# Design review of a nanobody against a Paenibacillus DUF3850 protein

The starting design was a 126-residue nanobody modelled against the strands of a DUF3850 domain-containing protein from Paenibacillus. Nothing here was measured: all structures and binding effects are computational predictions.

Target sequence: MKPKLHKLKLSPEYFRDVRSGLKTFEVRKNDRSYKLGDLLMLREYNPTTKEFTGEAVLRRVSYMLSDPVYVKEGYVILGLDSSRR

Starting design: EVQLVESGGGLVQPGGSLRLSCAASGFTFSKYDLYWVRQAPGKGLEWVATILYKDGQKYYVDSVKGRFTISRDNAKKSLYLQMNSLRAEDTAVYYCARDREPDAESTISFPDMGYRGQGTLVTVSS

Numbering is sequential along each chain and follows no antibody scheme. The binder's CDR3 paired backbone to backbone with target Leu5 and Lys7, while acidic side chains in CDR1 and CDR3 met target Lys7, Arg28, Arg32 and Arg43. CDR2 lay against target Met41 and the loop around Gly54, and the binder's framework Trp47 covered target Leu5 and Leu39.

## Asp33Gln

Asp33, in CDR1, formed salt bridges with target Lys7 and Arg43. Replacing it with glutamine was likely a large setback. The variant could not be placed reliably, perhaps because a neutral amide cannot balance those positive charges. The starting design was kept.

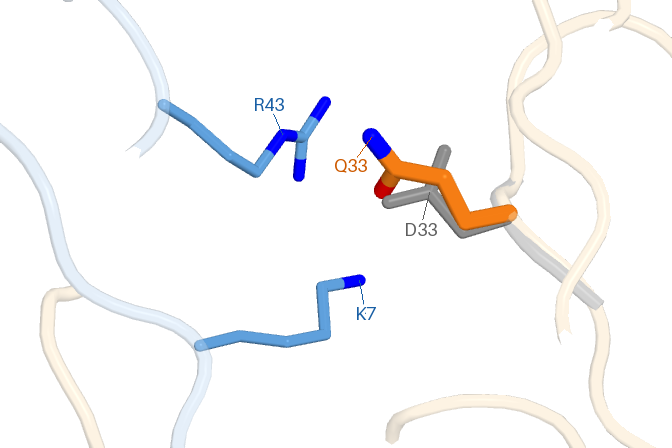
Asp33Gln laid onto the earlier pose, with the old side chain gray, the new one orange, and target Lys7 and Arg43 blue. In every panel, a dashed line is a polar contact in that particular model; the discussion ignores those that don't recur across predictions.

## Glu105Tyr

Glu105, in CDR3, lay against target Leu8 and Lys9, hydrogen-bonded to the Lys9 backbone and formed a salt bridge with Arg28. Introducing tyrosine gave a steep decline in predicted binding. No dependable pose emerged; a bulky, uncharged ring presumably could not replace the carboxylate.

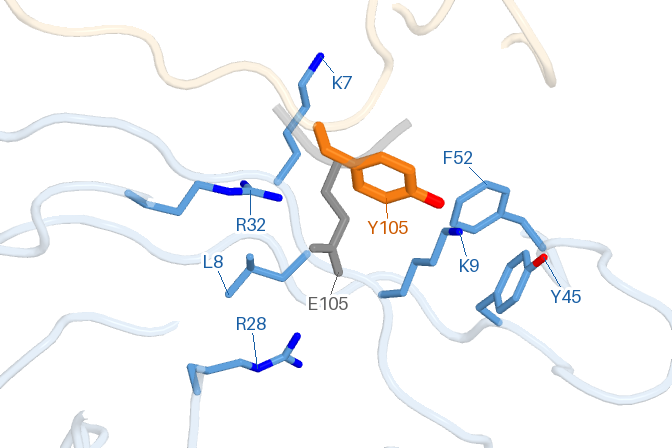
Glu105Tyr with target Leu8, Lys9, Arg28 and Arg32.

## Asp33Trp

This step put tryptophan in place of Asp33, the partner of target Lys7 and Arg43. The complex was predicted to form less readily than with the starting design. Its geometry was uncertain, but lost charge would fit both substitutions here better than bulk, since the smaller glutamine fared worse.

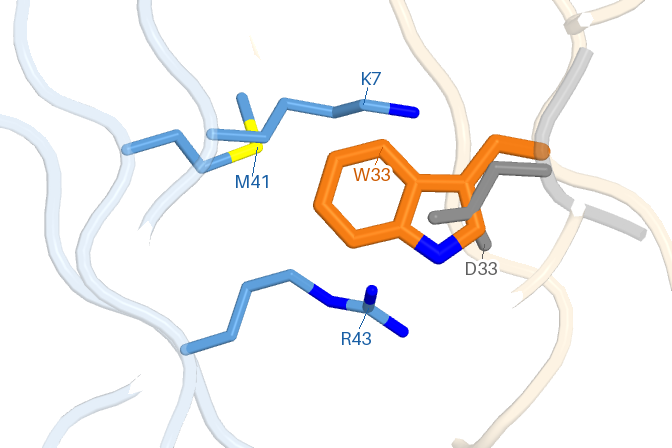
Asp33Trp with target Lys7, Met41 and Arg43.

## Asp55Leu

Asp55, in CDR2, rested against target Gly54. Changing it to leucine was likely a large improvement, and the variant became the best design so far.

Leu55 touched target Gly54 and Glu55, suggesting that a nonpolar side chain improved packing and relieved repulsion from that glutamate. The backbones of binder Pro102 and Ala104 gained hydrogen bonds to target Arg43. Binder Trp47 displaced Tyr59 as the contact for target Leu58, and binder Tyr35 lost its hold on target Lys7.

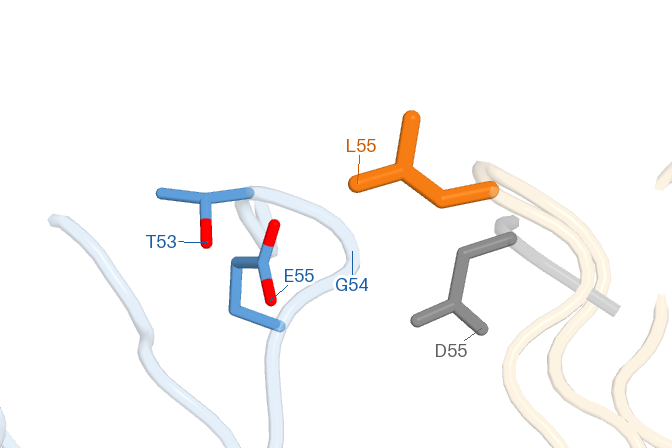
Asp55Leu with target Thr53, Gly54 and Glu55.

## Asp33Thr

In the Leu55 design, Asp33 only grazed target Lys7 and Arg43. Introducing threonine brought a sharp decline in predicted binding. Thr33 was similarly peripheral; binder Pro102 and Ala104 lost their bonds to target Arg43, while binder Glu105 gained a salt bridge to target Arg32. Negative charge at position 33 probably mattered even without close contact.

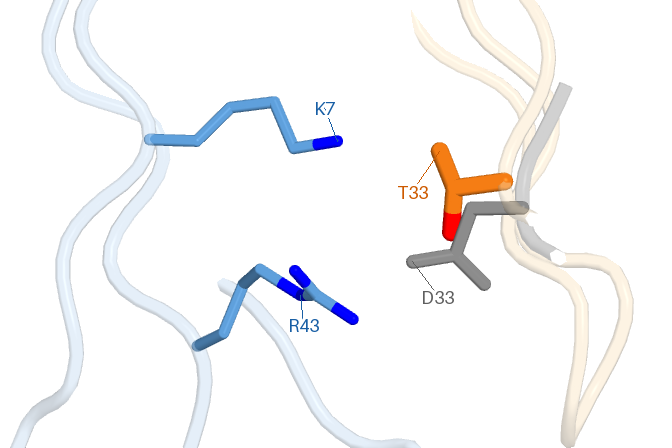
Asp33Thr with target Lys7 and Arg43.

## Thr107Asp

Thr107, in CDR3, sat against target Lys4 and His6 and hydrogen-bonded to the histidine. With aspartate there, the complex was expected to form less readily. Asp107 touched target Arg32 instead, and several contacts shifted elsewhere. An acid beside an arginine apparently did not compensate for leaving His6.

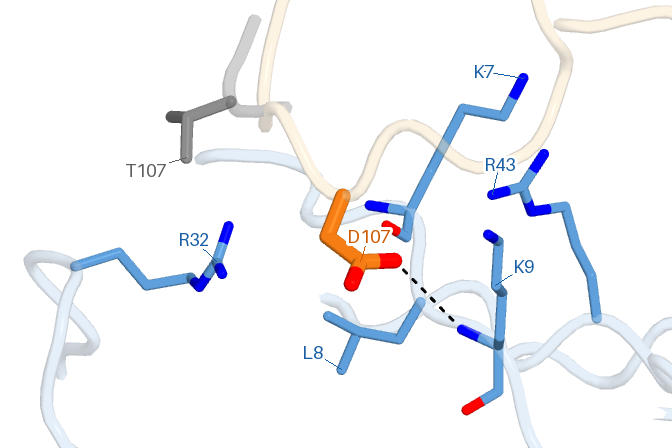
Thr107Asp with target Lys7, Lys9 and Arg32, the old binder laid onto the new pose.

## Thr107Lys

Lysine next replaced the same threonine beside target Lys4 and His6. This was likely a setback. Lys107 left those residues for target Asp31, and binder Asp103 lost its backbone bond to target Lys9. Since either charge did worse, the site probably suited threonine's compact shape and hydroxyl.

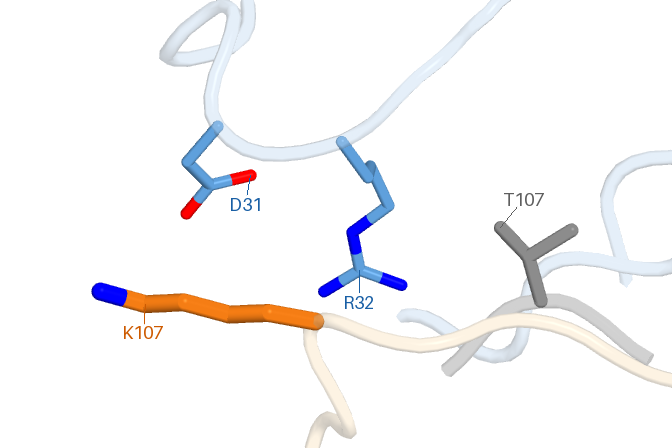
Thr107Lys with target Asp31 and Arg32, the old binder laid onto the new pose.

## Ala104Gly and Ser106Thr

In CDR3, Ala104 and Ser106 hydrogen-bonded through their backbones to target Arg43 and Lys7, respectively. Introducing glycine and threonine gave a decline in predicted binding. Those bonds survived and Thr106 added packing against Lys7, but binder Pro102 lost its bond to target Arg43. The loop's conformational preferences may have changed, though neither substitution was tested alone.

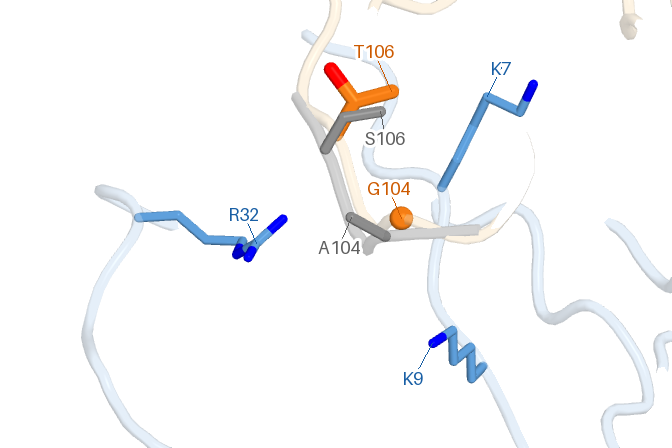
Ala104Gly and Ser106Thr with target Lys7, Lys9 and Arg32.

## Asp103Tyr

Asp103, in CDR3, reached target Lys9 through a backbone hydrogen bond. With tyrosine there, the complex was predicted to form about as readily, and the substitution was not kept. Tyr103 retained the bond and met target Tyr45 and Phe52, while binder Ile108 reached target Lys7. The added contact brought no evident benefit.

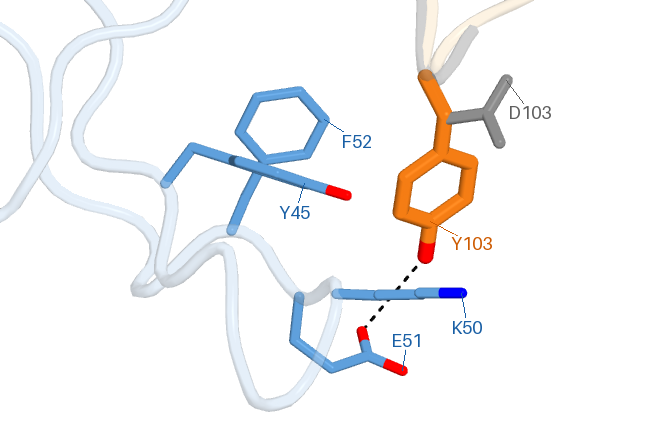
Asp103Tyr with target Tyr45, Glu51 and Phe52.

## Thr50Phe and Lys54Tyr

In CDR2, Thr50 touched target Met41, while Lys54 formed a salt bridge with target Glu51, bonded to the Phe52 backbone and lay along Thr53 and Gly54. Making both aromatic was likely a large setback. The model gave no trustworthy pose, so crowding at position 50 and lost charge at position 54 both remained possible causes.

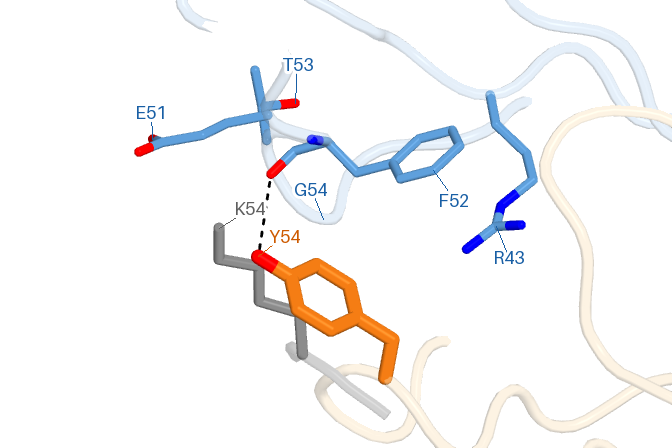
Lys54Tyr with target Glu51, Phe52, Thr53 and Gly54.

## Asp99Asn and Ala104Val

In CDR3, Asp99 formed a salt bridge with target Lys7, and the Ala104 backbone bonded to target Arg43. Introducing asparagine and valine produced a large decline in predicted binding. Val104 kept its bond, but Asn99 scarcely reached Lys7, and binder Pro102 lost its bond to target Arg43. The missing salt bridge was a plausible cause, although valine may have contributed.

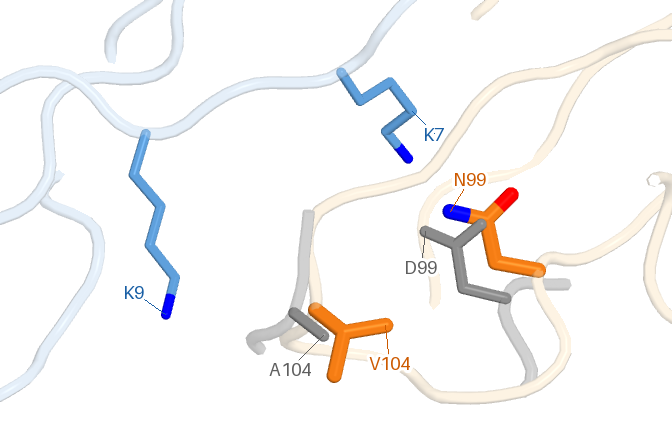
Asp99Asn and Ala104Val with target Lys7 and Lys9.

## Gln57Asn

Gln57, in CDR2, hydrogen-bonded to target Glu55. With the side chain shortened to asparagine, the complex was predicted to form more readily. Asn57 bonded to the backbone of target Gly54 instead; a shorter amide meeting a backbone group may cost less flexibility on binding. It joined Leu55 in the best design so far.

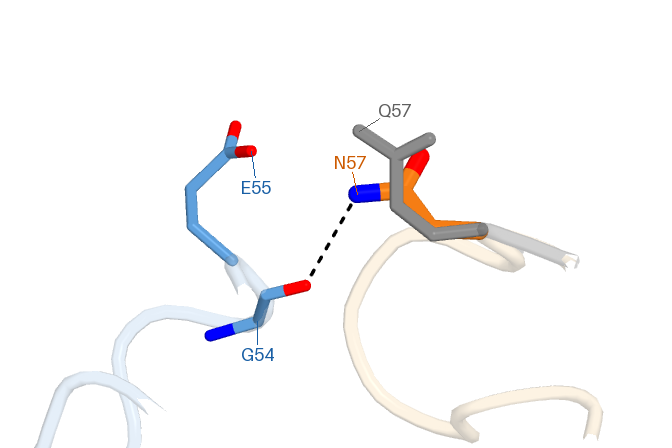
Gln57Asn with target Gly54 and Glu55.

## Arg100Lys

Arg100, in CDR3, had no persistent contact with the target. Exchanging it for lysine was likely a wash, and arginine stayed. Lys100 also remained clear of the target, although binder Tyr35 regained contact with target Lys7. Conserving the charge away from the interface presumably disturbed little.

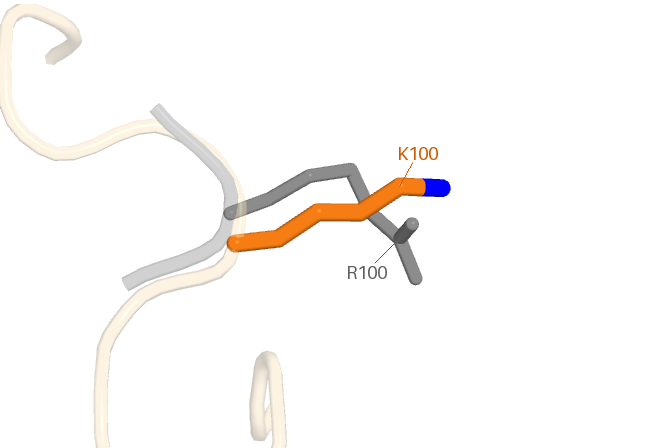
Arg100Lys, with no target residue near enough to draw.

## Leu52Gln

Leu52, in CDR2, only brushed target Met41, Gly54 and Ala56. Introducing glutamine gave a steep decline in predicted binding. Gln52 made similarly faint contacts with target Arg43 and Gly54 through Ala56, so contacts did not explain the result. Leucine may have supported the loop or sheltered a nonpolar patch.

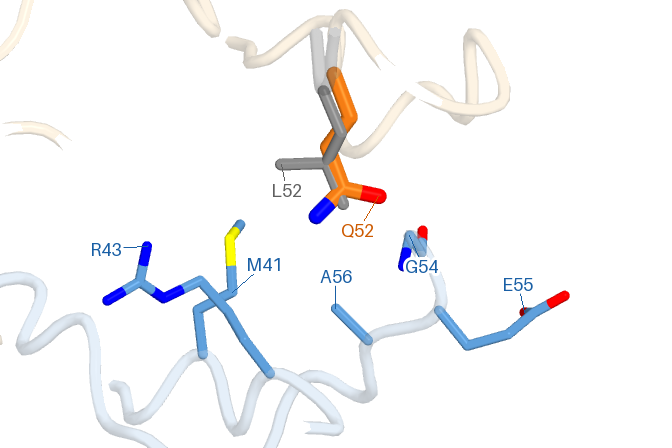
Leu52Gln with target Met41, Arg43, Gly54 and Ala56.

## Ser109Gly and Phe110Gly

In CDR3, Ser109 lightly touched target Lys4, and Phe110 made no lasting target contact. With both changed to glycine, the complex was expected to form more readily, making this the best design so far.

Neither glycine engaged the target. However, binder Thr107 and Asp112 gained a hydrogen bond and a salt bridge, respectively, with target Arg32. Binder Tyr59 returned to target Leu58, while binder Lys54 lost its bond to target Phe52. The pair may have let CDR3 settle with less strain.

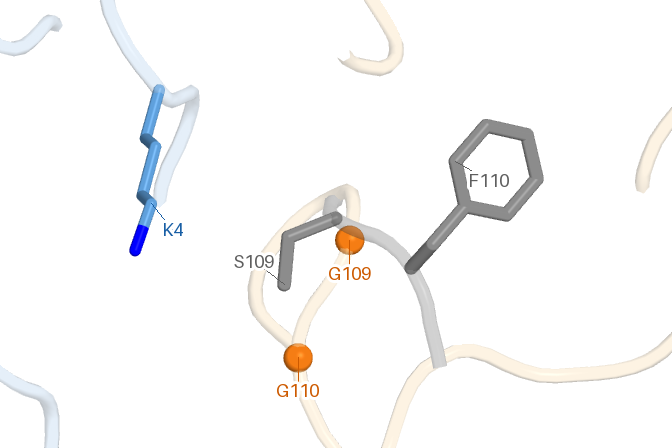
Ser109Gly and Phe110Gly with target Lys4.

## Ile108Trp

Ile108, in CDR3, paired with the backbone of target Leu5 and nestled against that residue. Substituting tryptophan was likely a setback. The backbone bond held, but the packing disappeared, as did the salt bridge from binder Asp112 to target Arg32. Despite gains elsewhere around target Lys7, the broad indole apparently fitted less well than isoleucine.

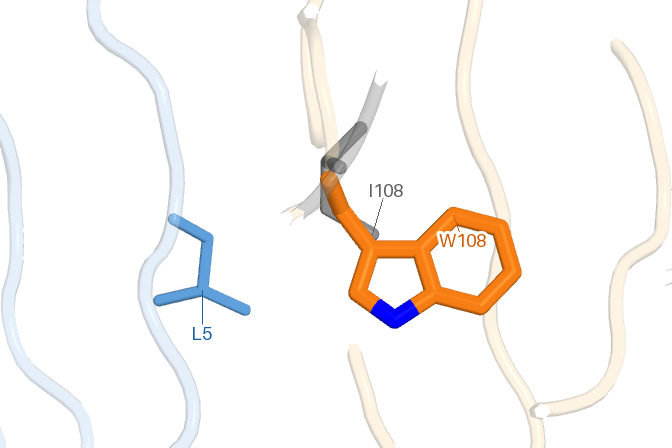
Ile108Trp with target Leu5.

## Tyr35Gly and Tyr59Arg

Tyr35, in CDR1, just reached target Lys7; Tyr59, in CDR2, covered target Met41, Ala56 and Leu58 and bonded to the Ala56 backbone. Introducing glycine and arginine caused a large decline in predicted binding. No reliable pose resulted. Glycine may have left a cavity, arginine may have put charge on a hydrophobic patch, or both.

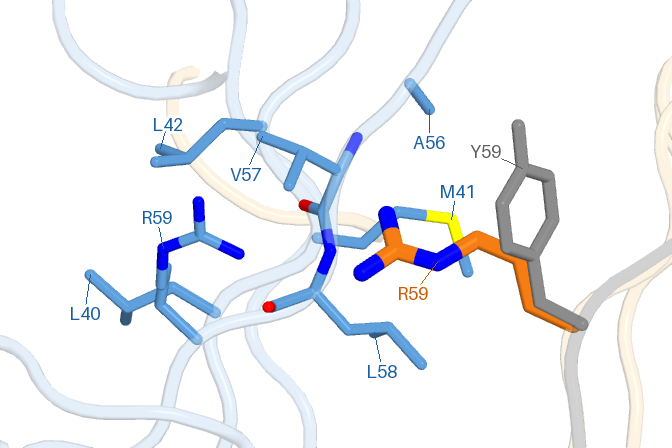
Tyr59Arg laid onto the earlier pose, with target Met41, Ala56 and Leu58.

## Thr50Phe and Ser106Glu

Binder Thr50 touched target Met41, and binder Ser106 paired with the backbone of target Lys7. With phenylalanine and glutamate in their places, the complex was predicted to form less readily. Glu106 kept the pairing, while Phe50 spread over target Leu5, Lys7 and Met41, and binder Trp47 lost contact with that methionine. Crowding would fit both Phe50 variants, but neither isolated it.

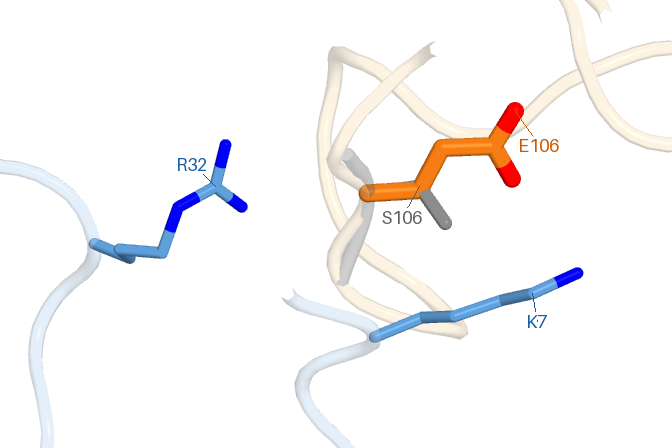
Ser106Glu with target Lys7 and Arg32.

## Asp103Gly

Binder Asp103 now touched target Phe52 as well as bonding through its backbone to target Lys9. Replacing it with glycine was likely a wash, and aspartate stayed. The Gly103 backbone bonded to target Arg43 instead, and binder Tyr59 lost contact with target Leu58. Together with the tyrosine variant, this suggested that the side chain mattered little.

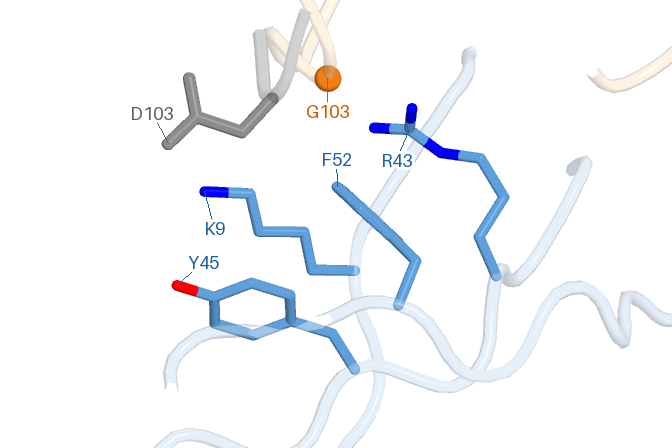
Asp103Gly with target Lys9, Arg43 and Phe52.

## The resulting design and what the target favors

The best design overall carried Asp55Leu, Gln57Asn, Ser109Gly and Phe110Gly. It was predicted to bind far better than the start, with a confidently modelled interface.

Final design: EVQLVESGGGLVQPGGSLRLSCAASGFTFSKYDLYWVRQAPGKGLEWVATILYKLGNKYYVDSVKGRFTISRDNAKKSLYLQMNSLRAEDTAVYYCARDREPDAESTIGGPDMGYRGQGTLVTVSS

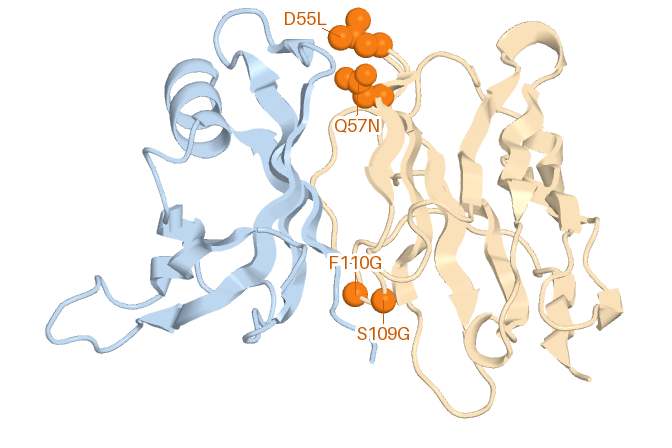
The whole final complex, with the target pale blue, the binder pale orange and side chains that differ from the start as orange spheres.

The predictions favored acids at binder positions 33, 99 and 105, facing target Lys7, Arg43 and Arg28, although position 99 was never changed alone. Along the target strand from Leu5 to Lys7, they favored CDR3 backbone pairing, with a small hydroxyl-bearing residue at binder position 107 and a branched aliphatic one at 108. Glycines at 109 and 110 helped as a pair, while 103 tolerated very different side chains and 100 accepted lysine.

In CDR2, the predictions preferred leucine at 52 and 55 and a short amide at 57, near target Gly54. The best design also retained binder Trp47, Thr50 and Tyr59 over the hydrophobic patch around target Met41, and binder Lys54 opposite target Glu51.

The changes to avoid, by these predictions, were neutralizing the key acids, placing an acid at 55, charging 107, making 52 polar and putting a large ring at 108 or possibly 50. Contacts alone were an incomplete guide: extra packing at 103 gained nothing, whereas replacing the lightly touching Leu52 was predicted to cost a great deal.